# A nanobody against an Acidobacteriota anti-sigma factor antagonist

## The starting interface

The starting design is a 113-residue nanobody (VHH) that rests against a largely helical surface of its target, an anti-sigma factor antagonist from Acidobacteriota.

Target sequence: MRITARFADDIAIVSLSGKFLAGSDGPYLRQKVKDFIDAGTKKLVIDFADVPYIDSTGLGFLAGTRVTAQNASVRMVLSNINVHVRKILDDVKLSQFFVIAPDEAAALAKVNELEPATPDSPPEAAAPKPRGRKAAANPTEPS

Starting design: QVQLVESGGGLVQPGRSLRLSCAASGYTISDDIMAWYRQAPGKQRELVASILGRSLAVYADSVKGRFTISRDNGKNTVYLQMNSLKPEDTAVYYCNVVLEGYWGQGTQVTVSS

Here is the predicted structure of the unmutated complex.
Amino acid sequence: MRITARFADDIAIVSLSGKFLAGSDGPYLRQKVKDFIDAGTKKLVIDFADVPYIDSTGLGFLAGTRVTAQNASVRMVLSNINVHVRKILDDVKLSQFFVIAPDEAAALAKVNELEPATPDSPPEAAAPKPRGRKAAANPTEPS
Amino acid sequence: QVQLVESGGGLVQPGRSLRLSCAASGYTISDDIMAWYRQAPGKQRELVASILGRSLAVYADSVKGRFTISRDNGKNTVYLQMNSLKPEDTAVYYCNVVLEGYWGQGTQVTVSS
């Protein structure tokens, strides 16, 4: 399987091509995506247009990448998930942990709309409401 | 051998809180996706909450804002904090390792006057 990357403005678009093979493909792909994140990417689109199928190794990769993105405050969207791959994600209850867009244009728009992921160690000084009236999470803004 | 042991269930009054625990042995739950399911008598088992990594969580609509899933990887344990309990929350609660399909035996939660 091959991984290629390109950019649209400040958005990294990582295109996956081919089947996820058991064994070495999972660790290799996970490391490559981690390298992009560690290089300072804050907006990531992972494109599945050329991914016809995903196995248990690929599922572990996606789960690990989602956690890595969370910990690095990286917004992540998956694009071009075919109906077969989508059903696999739904069946194992992973789809709810991802933002999925039907195509690249929708994914680019969506990744710009997302809030940055909150790291596991939220800053103490950023306490959202010292007055205790309403939670800051209930503004009139839609989400 | 993998075992998941749920605890912390019981009989409580409406509006009270319970904290369920799921201790794993024979399996390390560090970054796996873990879930709580529940099954009321005569109903299908339904997803209550799931957690991926340390803090990524999703909830059933019926429990959002009342229940919180968490994990302590040092104790190899997953928790479900259940606040503002309602009679409709009465069920057997099961812990699950989602990608491996391991299940606990369940703990009964009964919310009644």

All structures here are models, and every gain, loss or tie is a computed estimate rather than a measurement. Numbering runs sequentially along each chain, without an antibody scheme.

CDR2 supplies most of the initial contact. Binder L52 lies against target A63, R66, V67 and F97, binder L56 against R66, Q70 and F97, and binder V58 against Q96 and F97. The binder's S50 and its CDR1 residue I33 also meet F97. Binder R54 and S55 reach the target's loop residue D120, the serine through a hydrogen bond, while V98 and L99 in CDR3 touch target V92.

Each candidate applies one or more swaps to the reference, the best design so far. Swaps always name binder residues.

## CDR1 and CDR2 around target F97

I33Y outperforms the starting design in silico. The isoleucine touches only target F97, whereas the tyrosine contacts V92, L94 and F97 and hydrogen-bonds to the backbone of V92 and K93. A ring tipped with a hydroxyl seems well suited to a hydrophobic patch bordered by accessible backbone. This candidate becomes the reference.

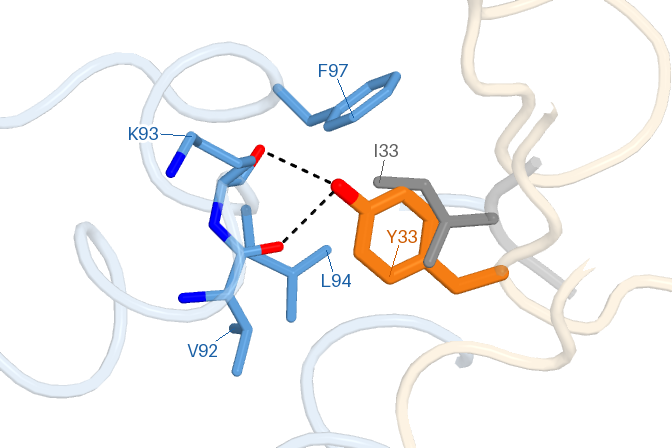
I33Y beside target V92, K93, L94 and F97, with the old side chain gray, the new one orange and target residues blue. In every panel, a dashed line is a polar contact in that particular model; only those that persist from model to model count as bonds in the text.

D31S/L52F/R54Y/V98M ranks far lower and is dropped. The model cannot place this binder with confidence, so there are no new contacts to read. In the reference, D31 and R54 only graze the target, V98 meets target V92, and L52 sits among target A63, R66, V67 and F97. A phenylalanine may crowd that site, but any of the four swaps could contribute.

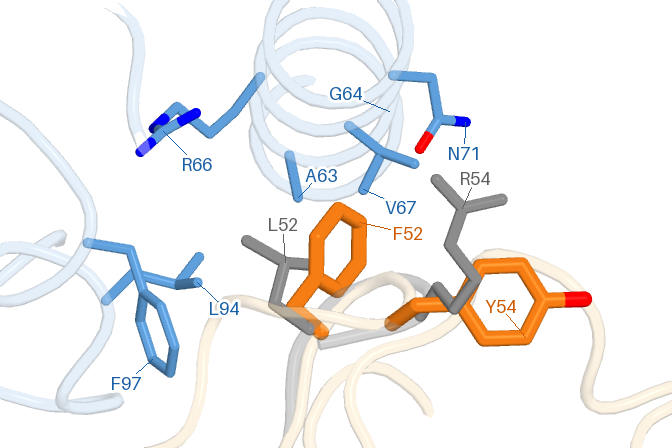
L52F and R54Y laid onto the reference pose, near target A63, R66, V67, L94 and F97.

R54I/V58A ranks higher, and the binder settles into a shifted pose. Position 54 goes from brushing target P122 to having no stable contact, while A58 keeps the valine's partners, target Q96 and F97. The smaller side chain may let CDR2 seat differently, though the contacts do not explain the gain. Both swaps join Y33 in the reference.

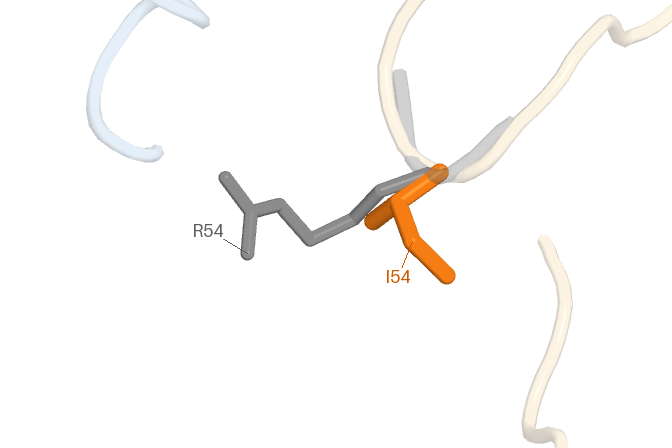
R54I with the previous binder laid onto the new pose, and no target residue near enough to draw.

S50Y/L56F underperforms by a wide margin, with no reliable pose, and is discarded. Binder S50 only skims target Q96 and F97, and binder L56 rests on R66, Q70 and F97. Two added aromatic rings may be more than the space around F97 can take.

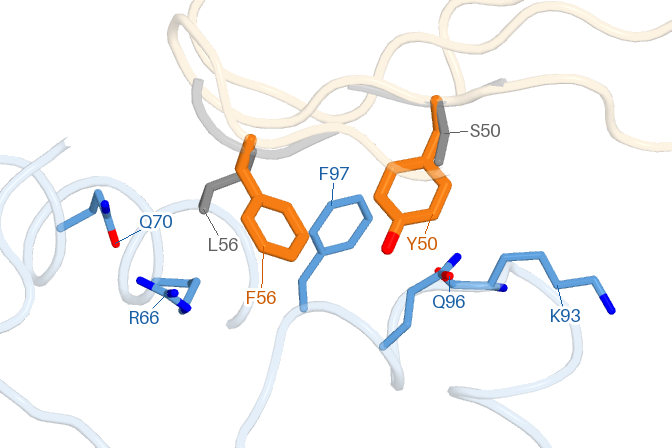
S50Y and L56F laid onto the reference pose, near target R66, Q70, K93, Q96 and F97.

## Target helices and the D120 loop

D31E/G53L/S55V/L99I ranks lower, despite several added contacts in a shifted pose. Binder L53 rests on target V67 and Q70, where glycine only brushed V67. Binder I99 reaches target G60 as well as L59, and framework L47 meets target V92. However, position 31 gives up target V67 for a faint touch on K134, and position 55 remains marginal. More contact evidently does not guarantee a better fit, and the reference stands.

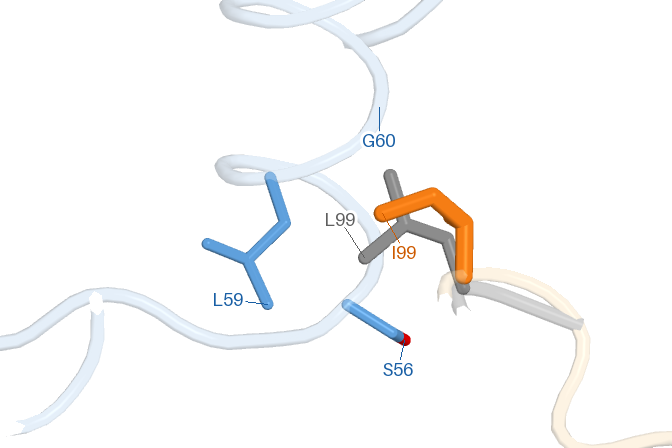
L99I with the previous binder laid onto the new pose, near target S56, L59 and G60.

With L52V alone, the design ranks far lower and has no dependable pose. Valine is still hydrophobic, but it is one carbon shorter and branches closer to the backbone. It probably cannot span target A63, R66, V67 and F97 as leucine does. L52 stays.

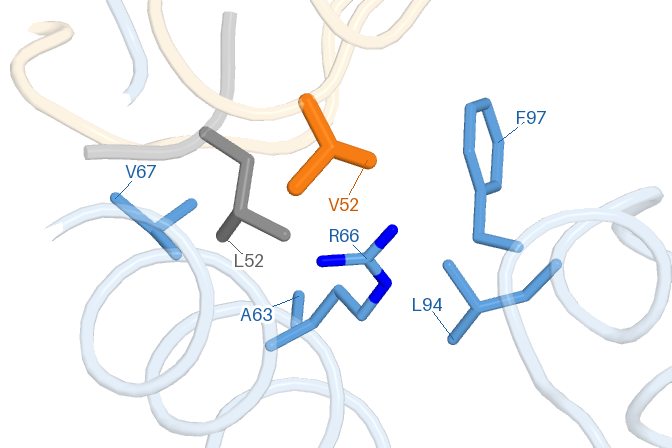
L52V among target A63, R66, V67, L94 and F97.

I54Y/V98I/L99Y/E100R outperforms the reference and replaces it. Where I54 had no lasting contact, Y54 lies along target D120, S121, P122 and P123 and forms a backbone hydrogen bond with D120. Aromatic rings often pack well against prolines, which may help here. Binder Y99 extends its contact from target L59 to S56 and G60, I98 stays on target V92, and R100, like the glutamate before it, makes no steady contact.

The pose also moves. Binder D31 gains a salt bridge with target R30, binder L47 meets target V92, and binder A58 trades target Q96 for K93. No single swap can claim the gain, and Y54 also appeared in the much poorer D31S/L52F/R54Y/V98M.

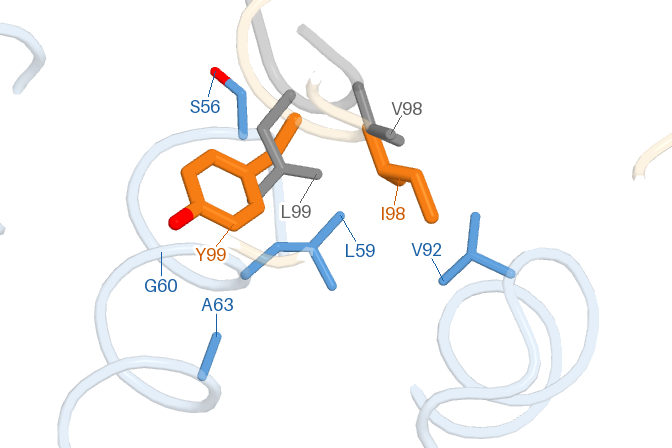
L99Y and V98I near target S56, L59, G60, A63 and V92.

A57Q/Y99A ranks higher again, and both swaps are carried forward. Binder Q57 only skims target Q96 and F97, as the alanine did. Binder A99 keeps just a light touch on target S56, L59 and G60, where the tyrosine packed. The contacts do not account for the improvement, but they suggest that a ring at 99 is dispensable.

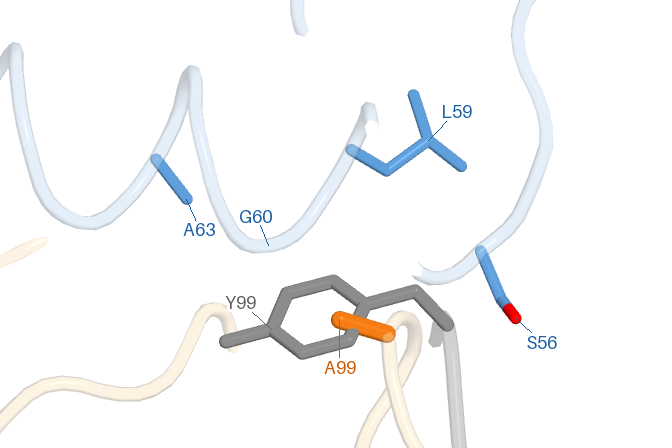
Y99A facing target S56, L59, G60 and A63.

## The target's V92–F97 stretch and its neighbors

Y33I/Y54R/Q57A/A58V, which restores four starting residues, underperforms heavily and is set aside. In a shifted pose, I33 touches target A63 and L94 but lacks the tyrosine's hydrogen bonding. R54 keeps the backbone bond to target D120, yet packs only against P122. Binder V58 moves from target K93 to Q96 and F97, and position 57 stays peripheral. Losing Y33 probably matters, given its solo gain earlier, although the other reversions may add to the cost.

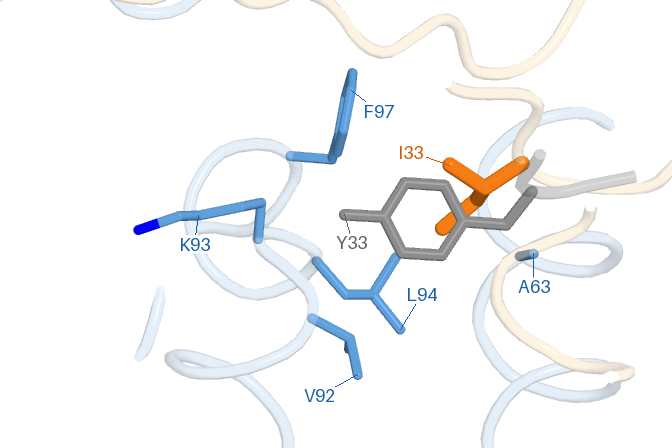
Y33I beside target A63, V92, K93, L94 and F97.

L56W ranks far lower. The tryptophan keeps the leucine's partners, target R66 and F97, and adds Q70, but the pose shifts. Its bulk plausibly pushes the binder out of a better arrangement, which also fits the result for S50Y/L56F. The reference keeps L56.

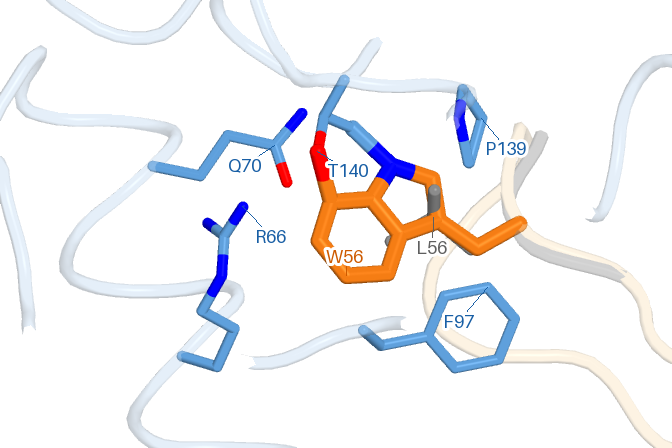
L56W with the previous binder laid onto the new pose, near target R66, Q70, F97, P139 and T140.

I98V is level with the reference in silico. Either side chain rests on target V92, and binder A58 picks up a contact with target F97. The extra carbon of isoleucine appears to matter little, and the reference is unchanged.

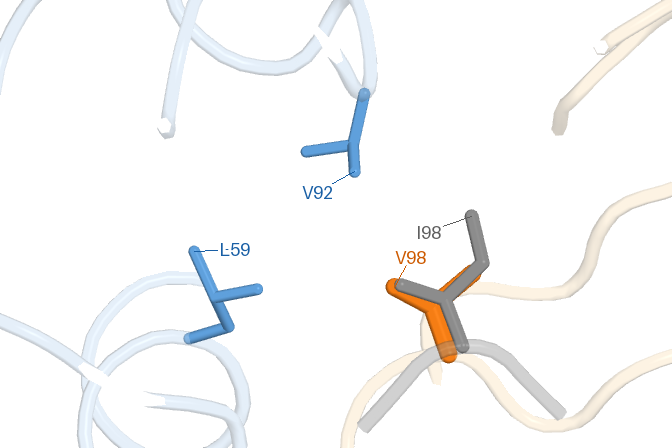
I98V near target L59 and V92.

L52S/Y59Q underperforms severely, and no trustworthy pose emerges. Binder Y59 only grazes target K93, whereas L52 occupies the site formed by target A63, R66, V67 and F97. In light of L52V, the small, polar serine is the likelier cause. Neither swap is kept.

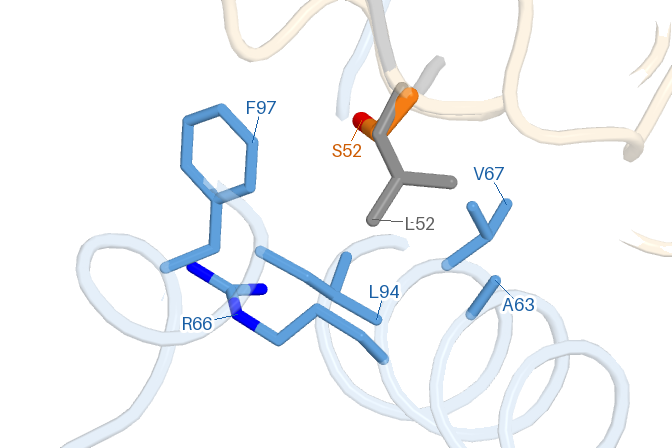
L52S laid onto the reference pose, among target A63, R66, V67, L94 and F97.

Y33L/L52I also ranks far lower and is not retained. L33 holds on to target L94 alone, losing V92, F97 and the backbone hydrogen bonding. I52 contacts target A63, L94 and F97 but no longer R66 or V67, while binder A58 gains F97. Both new side chains are hydrophobic, so shape and hydrogen bonding seem to count for more than greasiness.

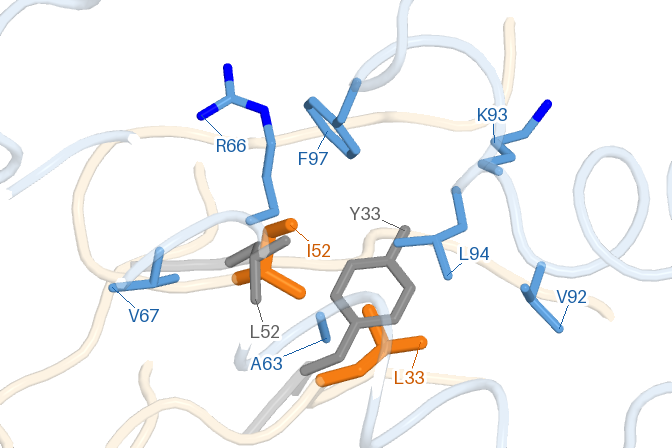
Y33L and L52I near target A63, R66, V67, V92, K93, L94 and F97.

For Y54P/L56I the rank is far lower, the placement is uncertain, and the reference holds. Proline removes the ring that lay along target D120–P123, constrains CDR2 and has no backbone NH to donate. Isoleucine changes the branching of the side chain that met target R66 and F97. Either could disturb the loop.

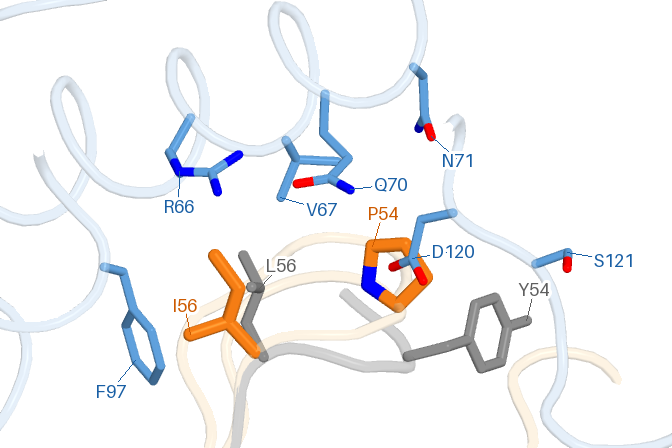
Y54P and L56I laid onto the reference pose, near target R66, V67, Q70, F97, D120 and S121.

Y33F/S50N ranks lower, though less steeply. F33 preserves the packing on target V92, L94 and F97 and adds A63, but has no hydroxyl to bond with the backbone of V92 and K93. Binder N50 now makes that bond, where the serine barely made contact, and binder I98 loses target V92. Moving the hydrogen bond to a neighbor apparently does not make up for the changes, and the pair is dropped.

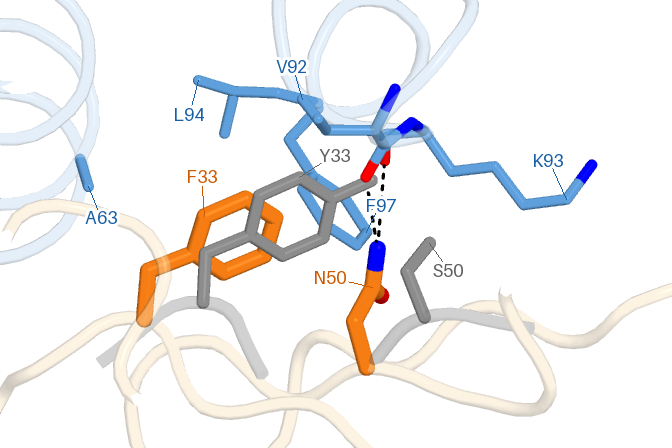
Y33F and S50N beside target A63, V92, K93, L94 and F97.

Y33W/L52Q/Y59W/A99V underperforms badly and gives no credible pose, leaving the reference in place. It replaces the hydrogen-bonding Y33 with a larger ring and puts a polar amide where L52 meets target A63, R66, V67 and F97. It also enlarges binder positions 59 and 99, which only brushed the target. The first two swaps are the natural suspects, but neither is isolated.

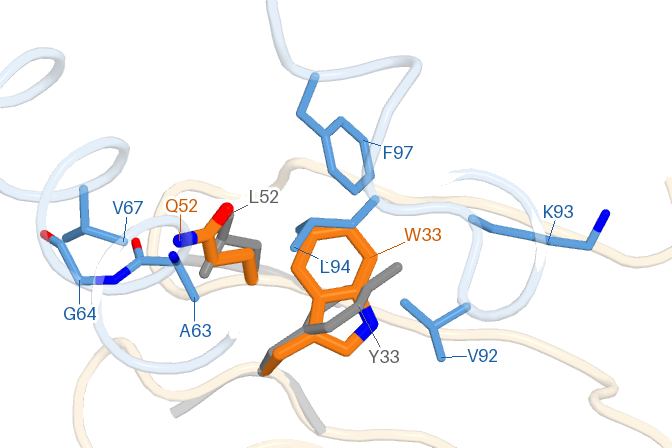
Y33W and L52Q laid onto the reference pose, near target A63, V67, V92, K93, L94 and F97.

## The complete interface

The best design is the reference reached with A57Q/Y99A. Relative to the start it carries I33Y/R54Y/A57Q/V58A/V98I/L99A/E100R. It ranks far higher than the starting design, and its interface is predicted with confidence.

Final design: QVQLVESGGGLVQPGRSLRLSCAASGYTISDDYMAWYRQAPGKQRELVASILGYSLQAYADSVKGRFTISRDNGKNTVYLQMNSLKPEDTAVYYCNVIARGYWGQGTQVTVSS

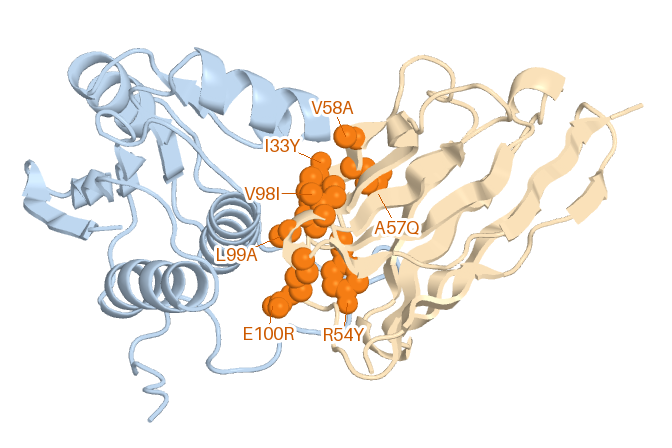
The final complex, with the target pale blue, the binder pale orange and side chains that differ from the start as orange spheres.

## What the target wants

The predictions favor three binder side chains gathered around target F97. Position 33 does best with tyrosine, whose ring covers target V92, L94 and F97 while its hydroxyl can bond to the backbone of V92 and K93. Position 52 favors leucine against target A63, R66, V67 and F97, and position 56 favors leucine against R66 and F97.

Around this core, the best model has binder Y54 along the target's D120–P123 loop, S55 hydrogen-bonded to target D120, and D31 paired with target R30. Binder A58 and framework L47 meet target K93, and either isoleucine or valine serves at binder position 98 against target V92. Alanine suffices at 99, while Q57 and R100 have no clear role in the contacts.

The predictions argue against shortening L52, enlarging L56 to tryptophan, or giving up Y33. Polar or differently shaped residues at 52, tyrosine at 50 and proline at 54 also appear only in much poorer candidates, although always alongside other swaps. Throughout, a well-matched shape at the core counts for more in these models than added bulk or additional contacts.